# Fitting a nanobody to a *Williamsia* thioesterase

The site on this *Williamsia* thioesterase posed a problem of mixed chemistry. A helix presented nonpolar side chains right beside glutamates and arginines, with strands and loops nearby. Covering nonpolar surface is generally favorable, whereas taking water away from a charge carries a cost, so a binder had to manage both within a small area.

Target sequence: MTGMSDHVVTVSLQLRWGDMDVNNHINNVAIARLFEESRVRAGMALLIASGAPPSEDGALIDGGLVVVRQEIEYLASIPYSGDDITSRVWLSRVGTSSFDFGCVLTDPAGAPFAQAETTLVCVDPAGRPVGLGEGVAAAMRDRVEAPVALRSRRP

Starting nanobody (VHH) sequence: QLQLQESGPGLVKPSETLSLTCTVSGGPTTAEMYLWGWIRQPPGKGLEWIGHIDNSGITEYNPSLENRVTISVDTSKNQFSLKLSSVTAADTAVYYCARSDYSGGIFRLFAVRGQGTLVTVSS

The two are predicted to dock like this:
Amino acid sequence: MTGMSDHVVTVSLQLRWGDMDVNNHINNVAIARLFEESRVRAGMALLIASGAPPSEDGALIDGGLVVVRQEIEYLASIPYSGDDITSRVWLSRVGTSSFDFGCVLTDPAGAPFAQAETTLVCVDPAGRPVGLGEGVAAAMRDRVEAPVALRSRRP
Amino acid sequence: QLQLQESGPGLVKPSETLSLTCTVSGGPTTAEMYLWGWIRQPPGKGLEWIGHIDNSGITEYNPSLENRVTISVDTSKNQFSLKLSSVTAADTAVYYCARSDYSGGIFRLFAVRGQGTLVTVSS
Repeated sequence: MTGMSDHVVTVSLQLRWGDMDVNNHINNVAIARLFEESRVRAGMALLIASGAPPSEDGALIDGGLVVVRQEIEYLASIPYSGDDITSRVWLSRVGTSSFDFGCVLTDPAGAPFAQAETTLVCVDPAGRPVGLGEGVAAAMRDRVEAPVALRSRRP
Repeated sequence: QLQLQESGPGLVKPSETLSLTCTVSGGPTTAEMYLWGWIRQPPGKGLEWIGHIDNSGITEYNPSLENRVTISVDTSKNQFSLKLSSVTAADTAVYYCARSDYSGGIFRLFAVRGQGTLVTVSS
């Protein structure tokens, strides 16, 4: 039982009856919302666990985080069963003011439903990009894992 | 305007349960989601996220602590709490409660944070 990385955060997600399509599967717009919920819930663990001395006001990252790009692949239909599904989230790239989350939605046994790569940018209150800070970025890079293998990345 | 205040014992014996309360006071909030969380800083080390709870009661915990941690909310008292069981000297730290916000596609980490309270684990 090895190979599990503390660089990967697991989140349990509830399915909603109202998110079903006419084929009794979770619709694709709802899947995008599940990815959003995943990164919001996992973002604390991934960004804070990268570790940095606290700033004077205690913030790890001074600005807000905004999604600027998302690529999603739908691998299998998600049936509504009342059971939670699993999301695994990790850092897949760290730049100067931006970073990527890799994310995979699975059943409880690990069979994949959907996968995504999402790019976030740190912004100031005026919405302008700001740097992550050298220490924070370096700590985040130490926890980077390989990005999701998306079809657009395989000719 | 919005304020968070930690309270609880500053000294806890090994093997016992560390119990802290965060009291929330101040004005209204309009975000789509709030995460009410606990973080800590051991002496001479960086911040460590412990866990958080949303307004619906859904929790997420640091995997390294999840077997020992419970975060709960008492809406009637505007409080949320941390219990960390089976403590050792490694759990000595300054503990902070904090709120993170999600709204309009923007996630703000630790938008509001308490002053922190030192908890020492010692015989």

All structures and binding outcomes here came from computation, not from experiment. Residues are numbered sequentially along each chain, without an antibody numbering scheme.

In the starting model, all three of the binder's complementarity-determining regions (CDRs) and part of its framework met the target. Each candidate carried one mutation and was compared with the incumbent, the best design up to that point.

## 1. Gly105→Phe

Gly105, in the binder's CDR3, only grazed the target's strand residues Leu65, Val66 and Val67. Replacing it with phenylalanine was predicted to be harmful, and the starting design remained the incumbent.

The model could not place this candidate reliably, so its contacts offered no explanation. A rigid ring may have been hard to accommodate, even beside nonpolar residues.

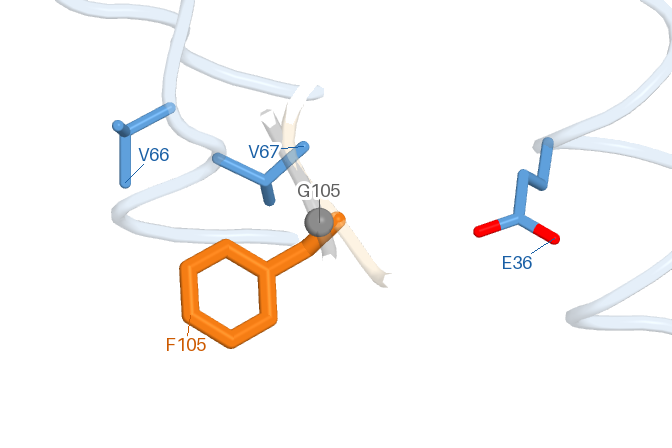
Gly105→Phe is shown with the old residue in gray, the new side chain in orange, and target Glu36, Val66 and Val67 in blue. Each close-up shows one of several predicted models, with close polar atoms joined by dashes; a bond that most other predictions lack is treated as absent in the text.

## 2. Phe107→Glu

Phe107 of CDR3 rested against target Val40, Met44 and Leu65, and its backbone hydrogen-bonded to that of Leu65. Glutamate here was predicted to be harmless but brought no advantage, and it was not kept.

The backbone bond survived. Glu107 gave up the ring's packing and formed a salt bridge with target Arg39, although it also approached the like-charged Glu36. Elsewhere, the framework gained contacts with target Ile48, Pro53 and Pro54, while binder Tyr102 lost its hydrogen bond to target Glu36 and binder Leu109 left target Met44. These gains and losses may have roughly cancelled.

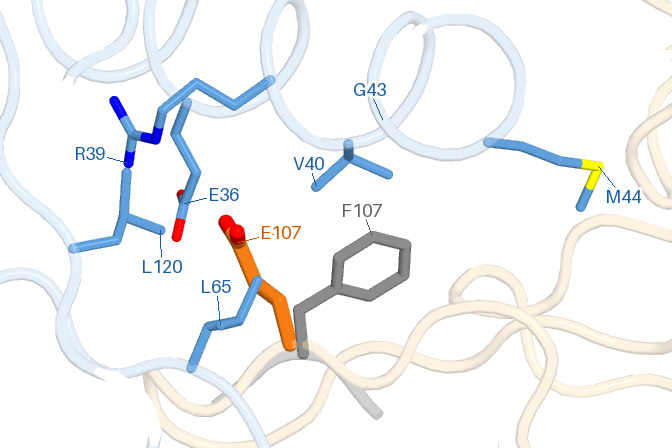
Phe107→Glu is shown among target Glu36, Arg39, Val40, Met44 and Leu65.

## 3. Gly105→Lys

This mutation put lysine in place of the CDR3 glycine that skimmed target Leu65, Val66 and Val67. The candidate outperformed the incumbent in silico by a wide margin and replaced it.

Lys105 touched the strand just as lightly, so its own contacts did not explain the gain. New packing appeared farther along CDR3, between binder Leu109 and target Leu60 and between binder Phe110 and target Ile61. Perhaps a flexible, water-compatible side chain favored a useful loop arrangement in a way that phenylalanine could not.

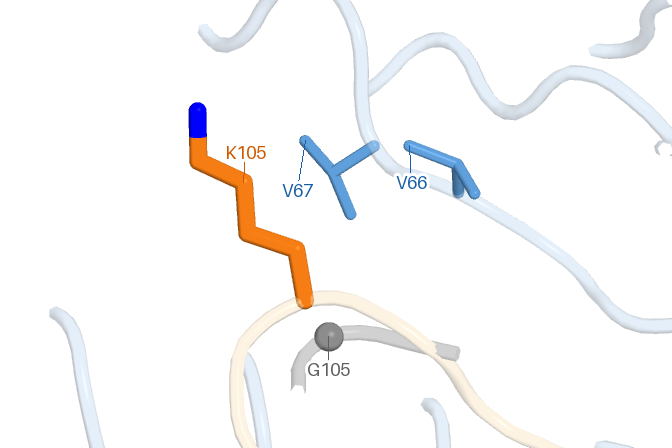
Gly105→Lys is shown beside target Val66 and Val67.

## 4. Met33→Ala

Met33 of CDR1 lay against Val40 and Arg41 on the target helix. Trimming it to alanine was predicted to destabilize the complex, so the incumbent kept methionine.

Ala33 made no consistent contact with the target. Binder Glu32 gained a salt bridge with target Arg16, and binder Ile106 reached target Val123, but these apparently did not make up for the lost cover over the helix.

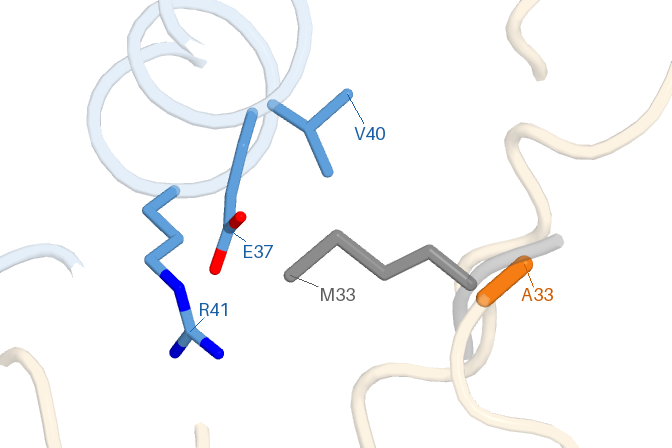
Met33→Ala is shown with target Glu37, Val40 and Arg41.

## 5. Phe110→Met

In the incumbent, Phe110 of CDR3 contacted target Met44, Ile48 and Ile61. Exchanging it for methionine was predicted to be helpful, and the mutation was carried forward alongside Lys105.

Met110 retained only the contact with Ile61, while binder Leu35 now reached target Arg41 and binder Phe107 reached target Gly43. A slimmer, more flexible nonpolar side chain may have let its neighbors settle against the helix. A residue could thus touch less of the target while the design as a whole improved.

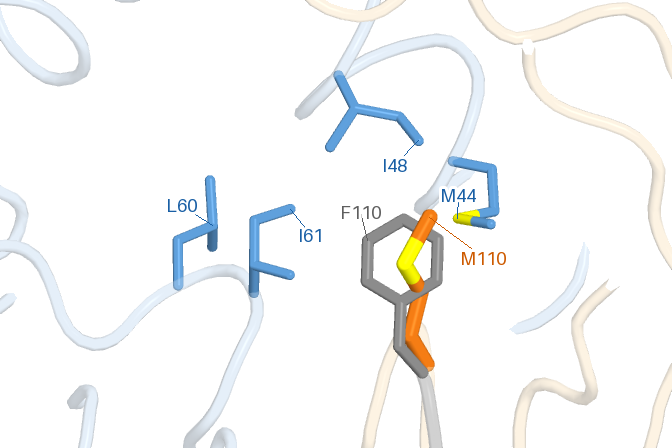
Phe110→Met is shown among target Met44, Ile48, Leu60 and Ile61.

## 6. Ser100→Asp

Ser100 of CDR3 made only glancing contact with target Met44 in the new incumbent. With aspartate there, the candidate severely underperformed in silico and was discarded.

No dependable binding geometry emerged. One plausible reading is that a carboxylate beside the nonpolar Met44 would have to shed water without gaining a compensating partner, a much higher price than a small hydroxyl pays.

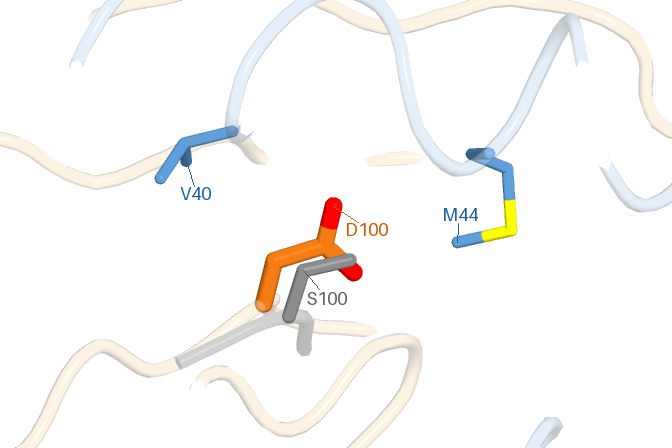
Ser100→Asp is shown near target Val40 and Met44.

## 7. Glu60→Asp

Glu60, in the binder's CDR2, leaned on target Val11 and Arg41 and formed a salt bridge with that arginine. Shortening it to aspartate was predicted to be harmless, with no clear gain, and the incumbent stood.

Asp60 kept the salt bridge but lost the packing. This suggested that the charge pair mattered more than the extra methylene group.

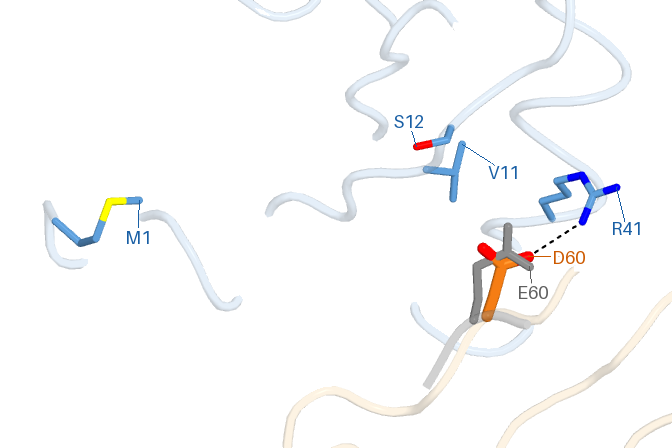
Glu60→Asp is shown with target Val11, Ser12 and Arg41.

## 8. Leu109→Lys

Leu109 of CDR3 sat against a nonpolar patch formed by target Gly43, Met44, Leu47 and Leu60. Lysine in its place was predicted to destabilize the complex greatly and was not adopted.

The model gave no trustworthy arrangement of the two chains. Although lysine has a long hydrocarbon stem, its charged tip probably found neither enough water nor an acidic partner in this patch.

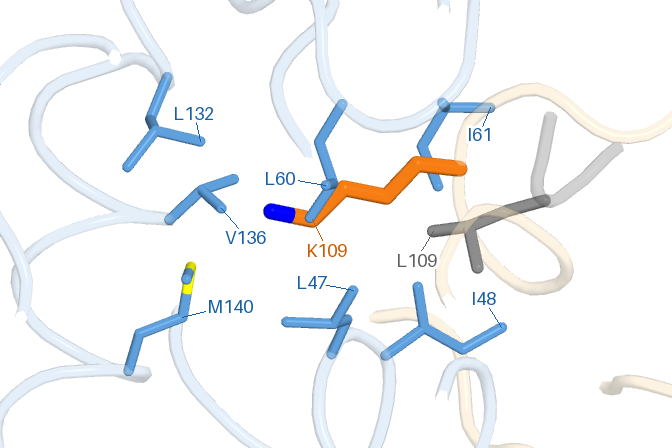
Leu109→Lys is laid onto the incumbent's pose, near target Leu47, Ile48, Leu60 and Ile61.

## 9. Leu109→Phe

The same binder leucine, in contact with target Gly43, Met44, Leu47 and Leu60, was next changed to phenylalanine. The mutation was predicted to be very harmful, and leucine stayed.

The binder shifted on the target. Phe109 touched target Gly43 and Leu47 but missed Met44 and Leu60. The binder's own framework Leu47 also parted from target Ile61, and its Phe107 from target Gly43. Nonpolar character alone seemed insufficient: the patch probably suited a branched side chain better than a broad, flat ring.

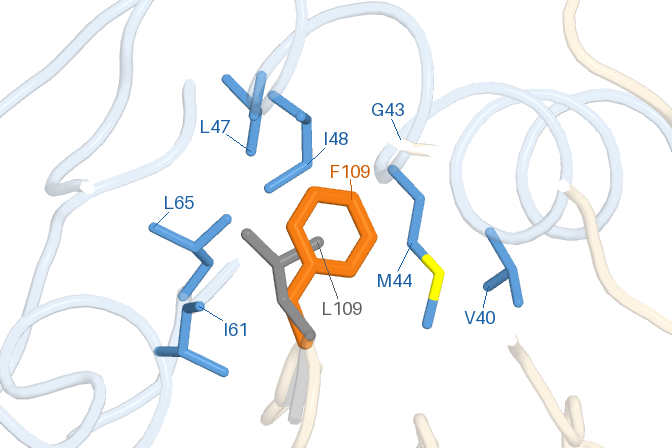
Leu109→Phe is shown among target Gly43, Met44, Leu47 and Ile61.

## 10. Arg108→Thr

Arg108 of CDR3 brushed target Gly63 and Gly64. Substituting threonine made the candidate far less likely to bind, by the model, and the incumbent was retained.

The complex could not be modelled with confidence, and the arginine's sparse contacts did not account for so large an effect. Its charge may have mattered, or the β-branched threonine may have disturbed the loop between binder Phe107 and Leu109.

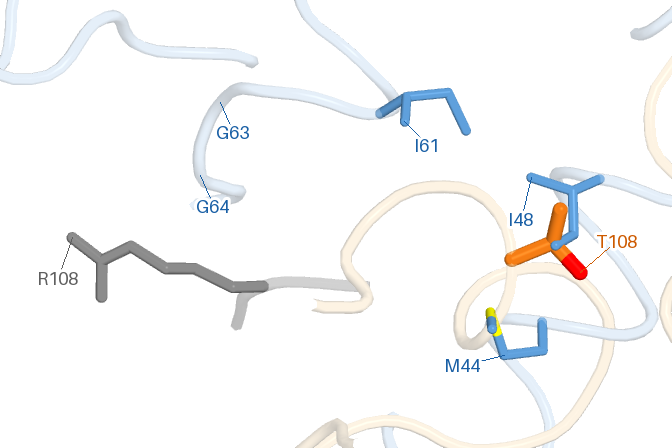
Arg108→Thr is superimposed on the incumbent's pose, with target Ile61, Gly63 and Gly64.

## 11. Glu60→Arg

This mutation reversed the charge of binder Glu60, which touched target Val11 and paired with target Arg41. The candidate underperformed heavily in silico and was set aside.

Arg60 lay against target Val9 instead, the salt bridge was gone, and framework Ile39 lost contact with target Met44. The likely cause was the replacement of an attraction to Arg41 with a repulsion, consistent with the tolerance of aspartate.

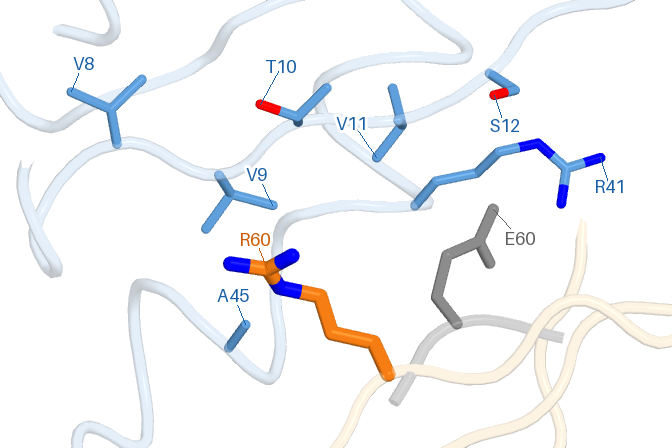
Glu60→Arg is shown with target Val9, Val11 and Arg41.

## 12. Tyr102→Asp

Tyr102 of CDR3 hydrogen-bonded to target Glu36 and lay against both Glu36 and Val40. Aspartate here was predicted to be highly harmful, leaving the incumbent unchanged.

The binder's placement became uncertain. Aspartate presumably lacked the reach to cover Val40, and it put a negative charge where Glu36 had previously had a hydrogen-bond partner.

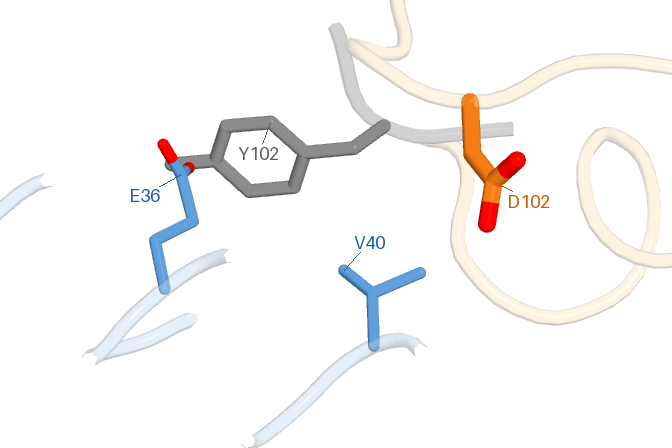
Tyr102→Asp is shown beside target Glu36 and Val40.

## 13. Tyr102→Arg

Arginine was then tried in place of the same tyrosine, the partner of target Glu36 and Val40. It was predicted to destabilize the complex markedly, so tyrosine was kept.

Arg102 formed a salt bridge with target Glu37 and still touched Val40, and binder Glu32 no longer sat near the like-charged target Glu36. However, the binder moved and the hydrogen bond to Glu36 disappeared. Since both charged replacements fared poorly, the particular fit of the ring and hydroxyl probably counted for more than charge pairing.

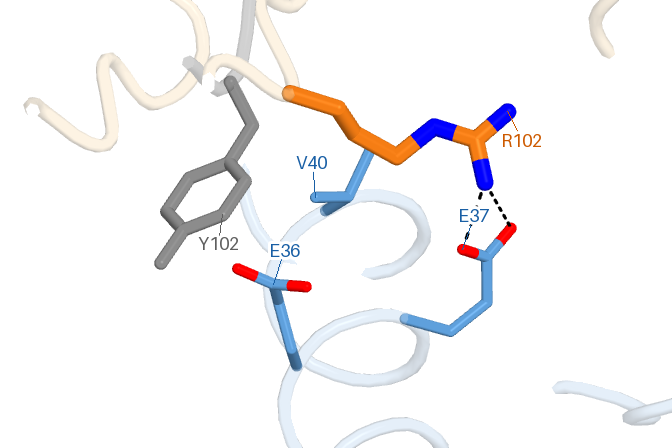
Tyr102→Arg is shown with target Glu36, Glu37 and Val40.

## 14. Glu60→Tyr

Binder Glu60, with its contact to target Val11 and its salt bridge to Arg41, was exchanged for tyrosine. By the model, this candidate was much less likely to bind, and it was dropped.

No reliable pose was available to inspect. A neutral, bulky ring could not preserve the salt bridge, which fitted the inference that this position needed an acid.

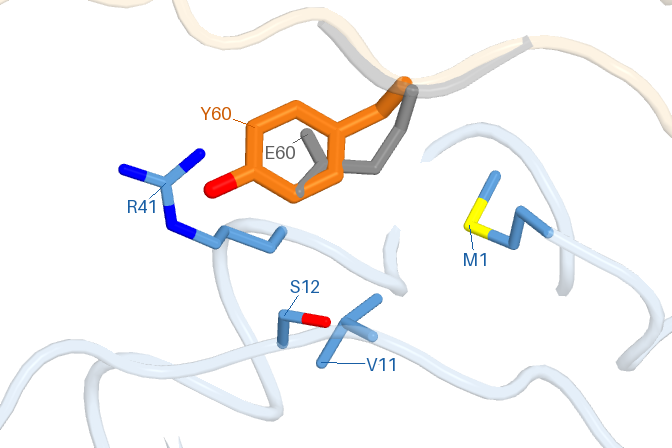
Glu60→Tyr is overlaid on the incumbent's pose, near target Val11, Ser12 and Arg41.

## 15. Thr30→Asn

Thr30 of CDR1 had no persistent contact with the target. Changing it to asparagine was predicted to be harmless, though not helpful, and the incumbent remained.

Asn30 also made no lasting contact, so the exchange of one small polar residue for another probably mattered little to the interface.

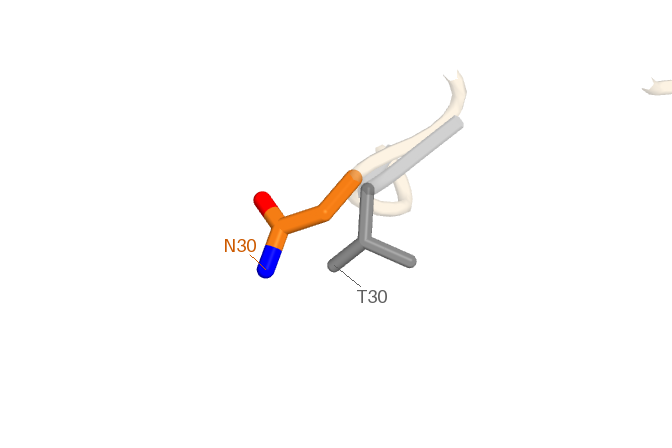
Thr30→Asn is shown with no target residue close enough to draw.

## The best design and what the predictions favor

The best design combined Gly105→Lys with Phe110→Met and far outperformed the starting nanobody in silico. Its interface was predicted with confidence.

Final sequence: QLQLQESGPGLVKPSETLSLTCTVSGGPTTAEMYLWGWIRQPPGKGLEWIGHIDNSGITEYNPSLENRVTISVDTSKNQFSLKLSSVTAADTAVYYCARSDYSGKIFRLMAVRGQGTLVTVSS

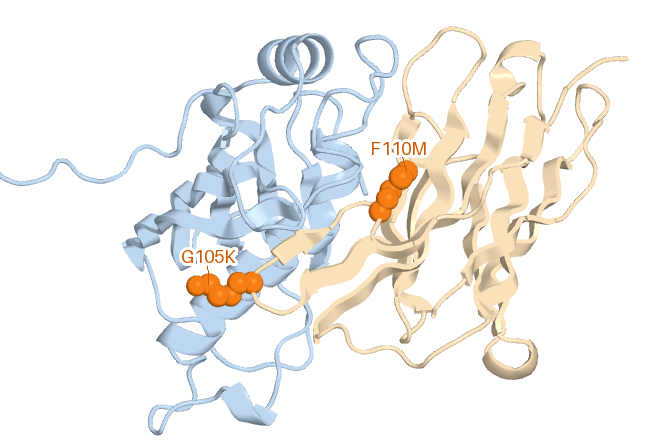
The whole final complex is shown with the target in pale blue, the binder in pale orange, and the side chains that differ from the start as orange spheres.

The predictions favored well-fitted nonpolar cover for the target helix and adjoining loop. On the binder, that meant methionine at 33 over target Val40, leucine at 109 against the patch around target Met44, and methionine in preference to phenylalanine at 110. Two polar pairings accompanied this cover: binder Tyr102 with target Glu36, and an acid of either length at binder position 60 with target Arg41. Binder position 107 accepted phenylalanine or glutamate, both retaining the backbone bond to target Leu65. Framework Trp49 and CDR2 Asp54 also engaged the helix, but were never varied.

Lightly contacting CDR3 positions mattered too, with the model preferring serine at 100, lysine at 105 and arginine at 108. The binder changes it disfavored were alanine at 33, loss of the acid at 60, aspartate at 100, either charge at 102, phenylalanine at 105, threonine at 108, and a charged or aromatic replacement at 109.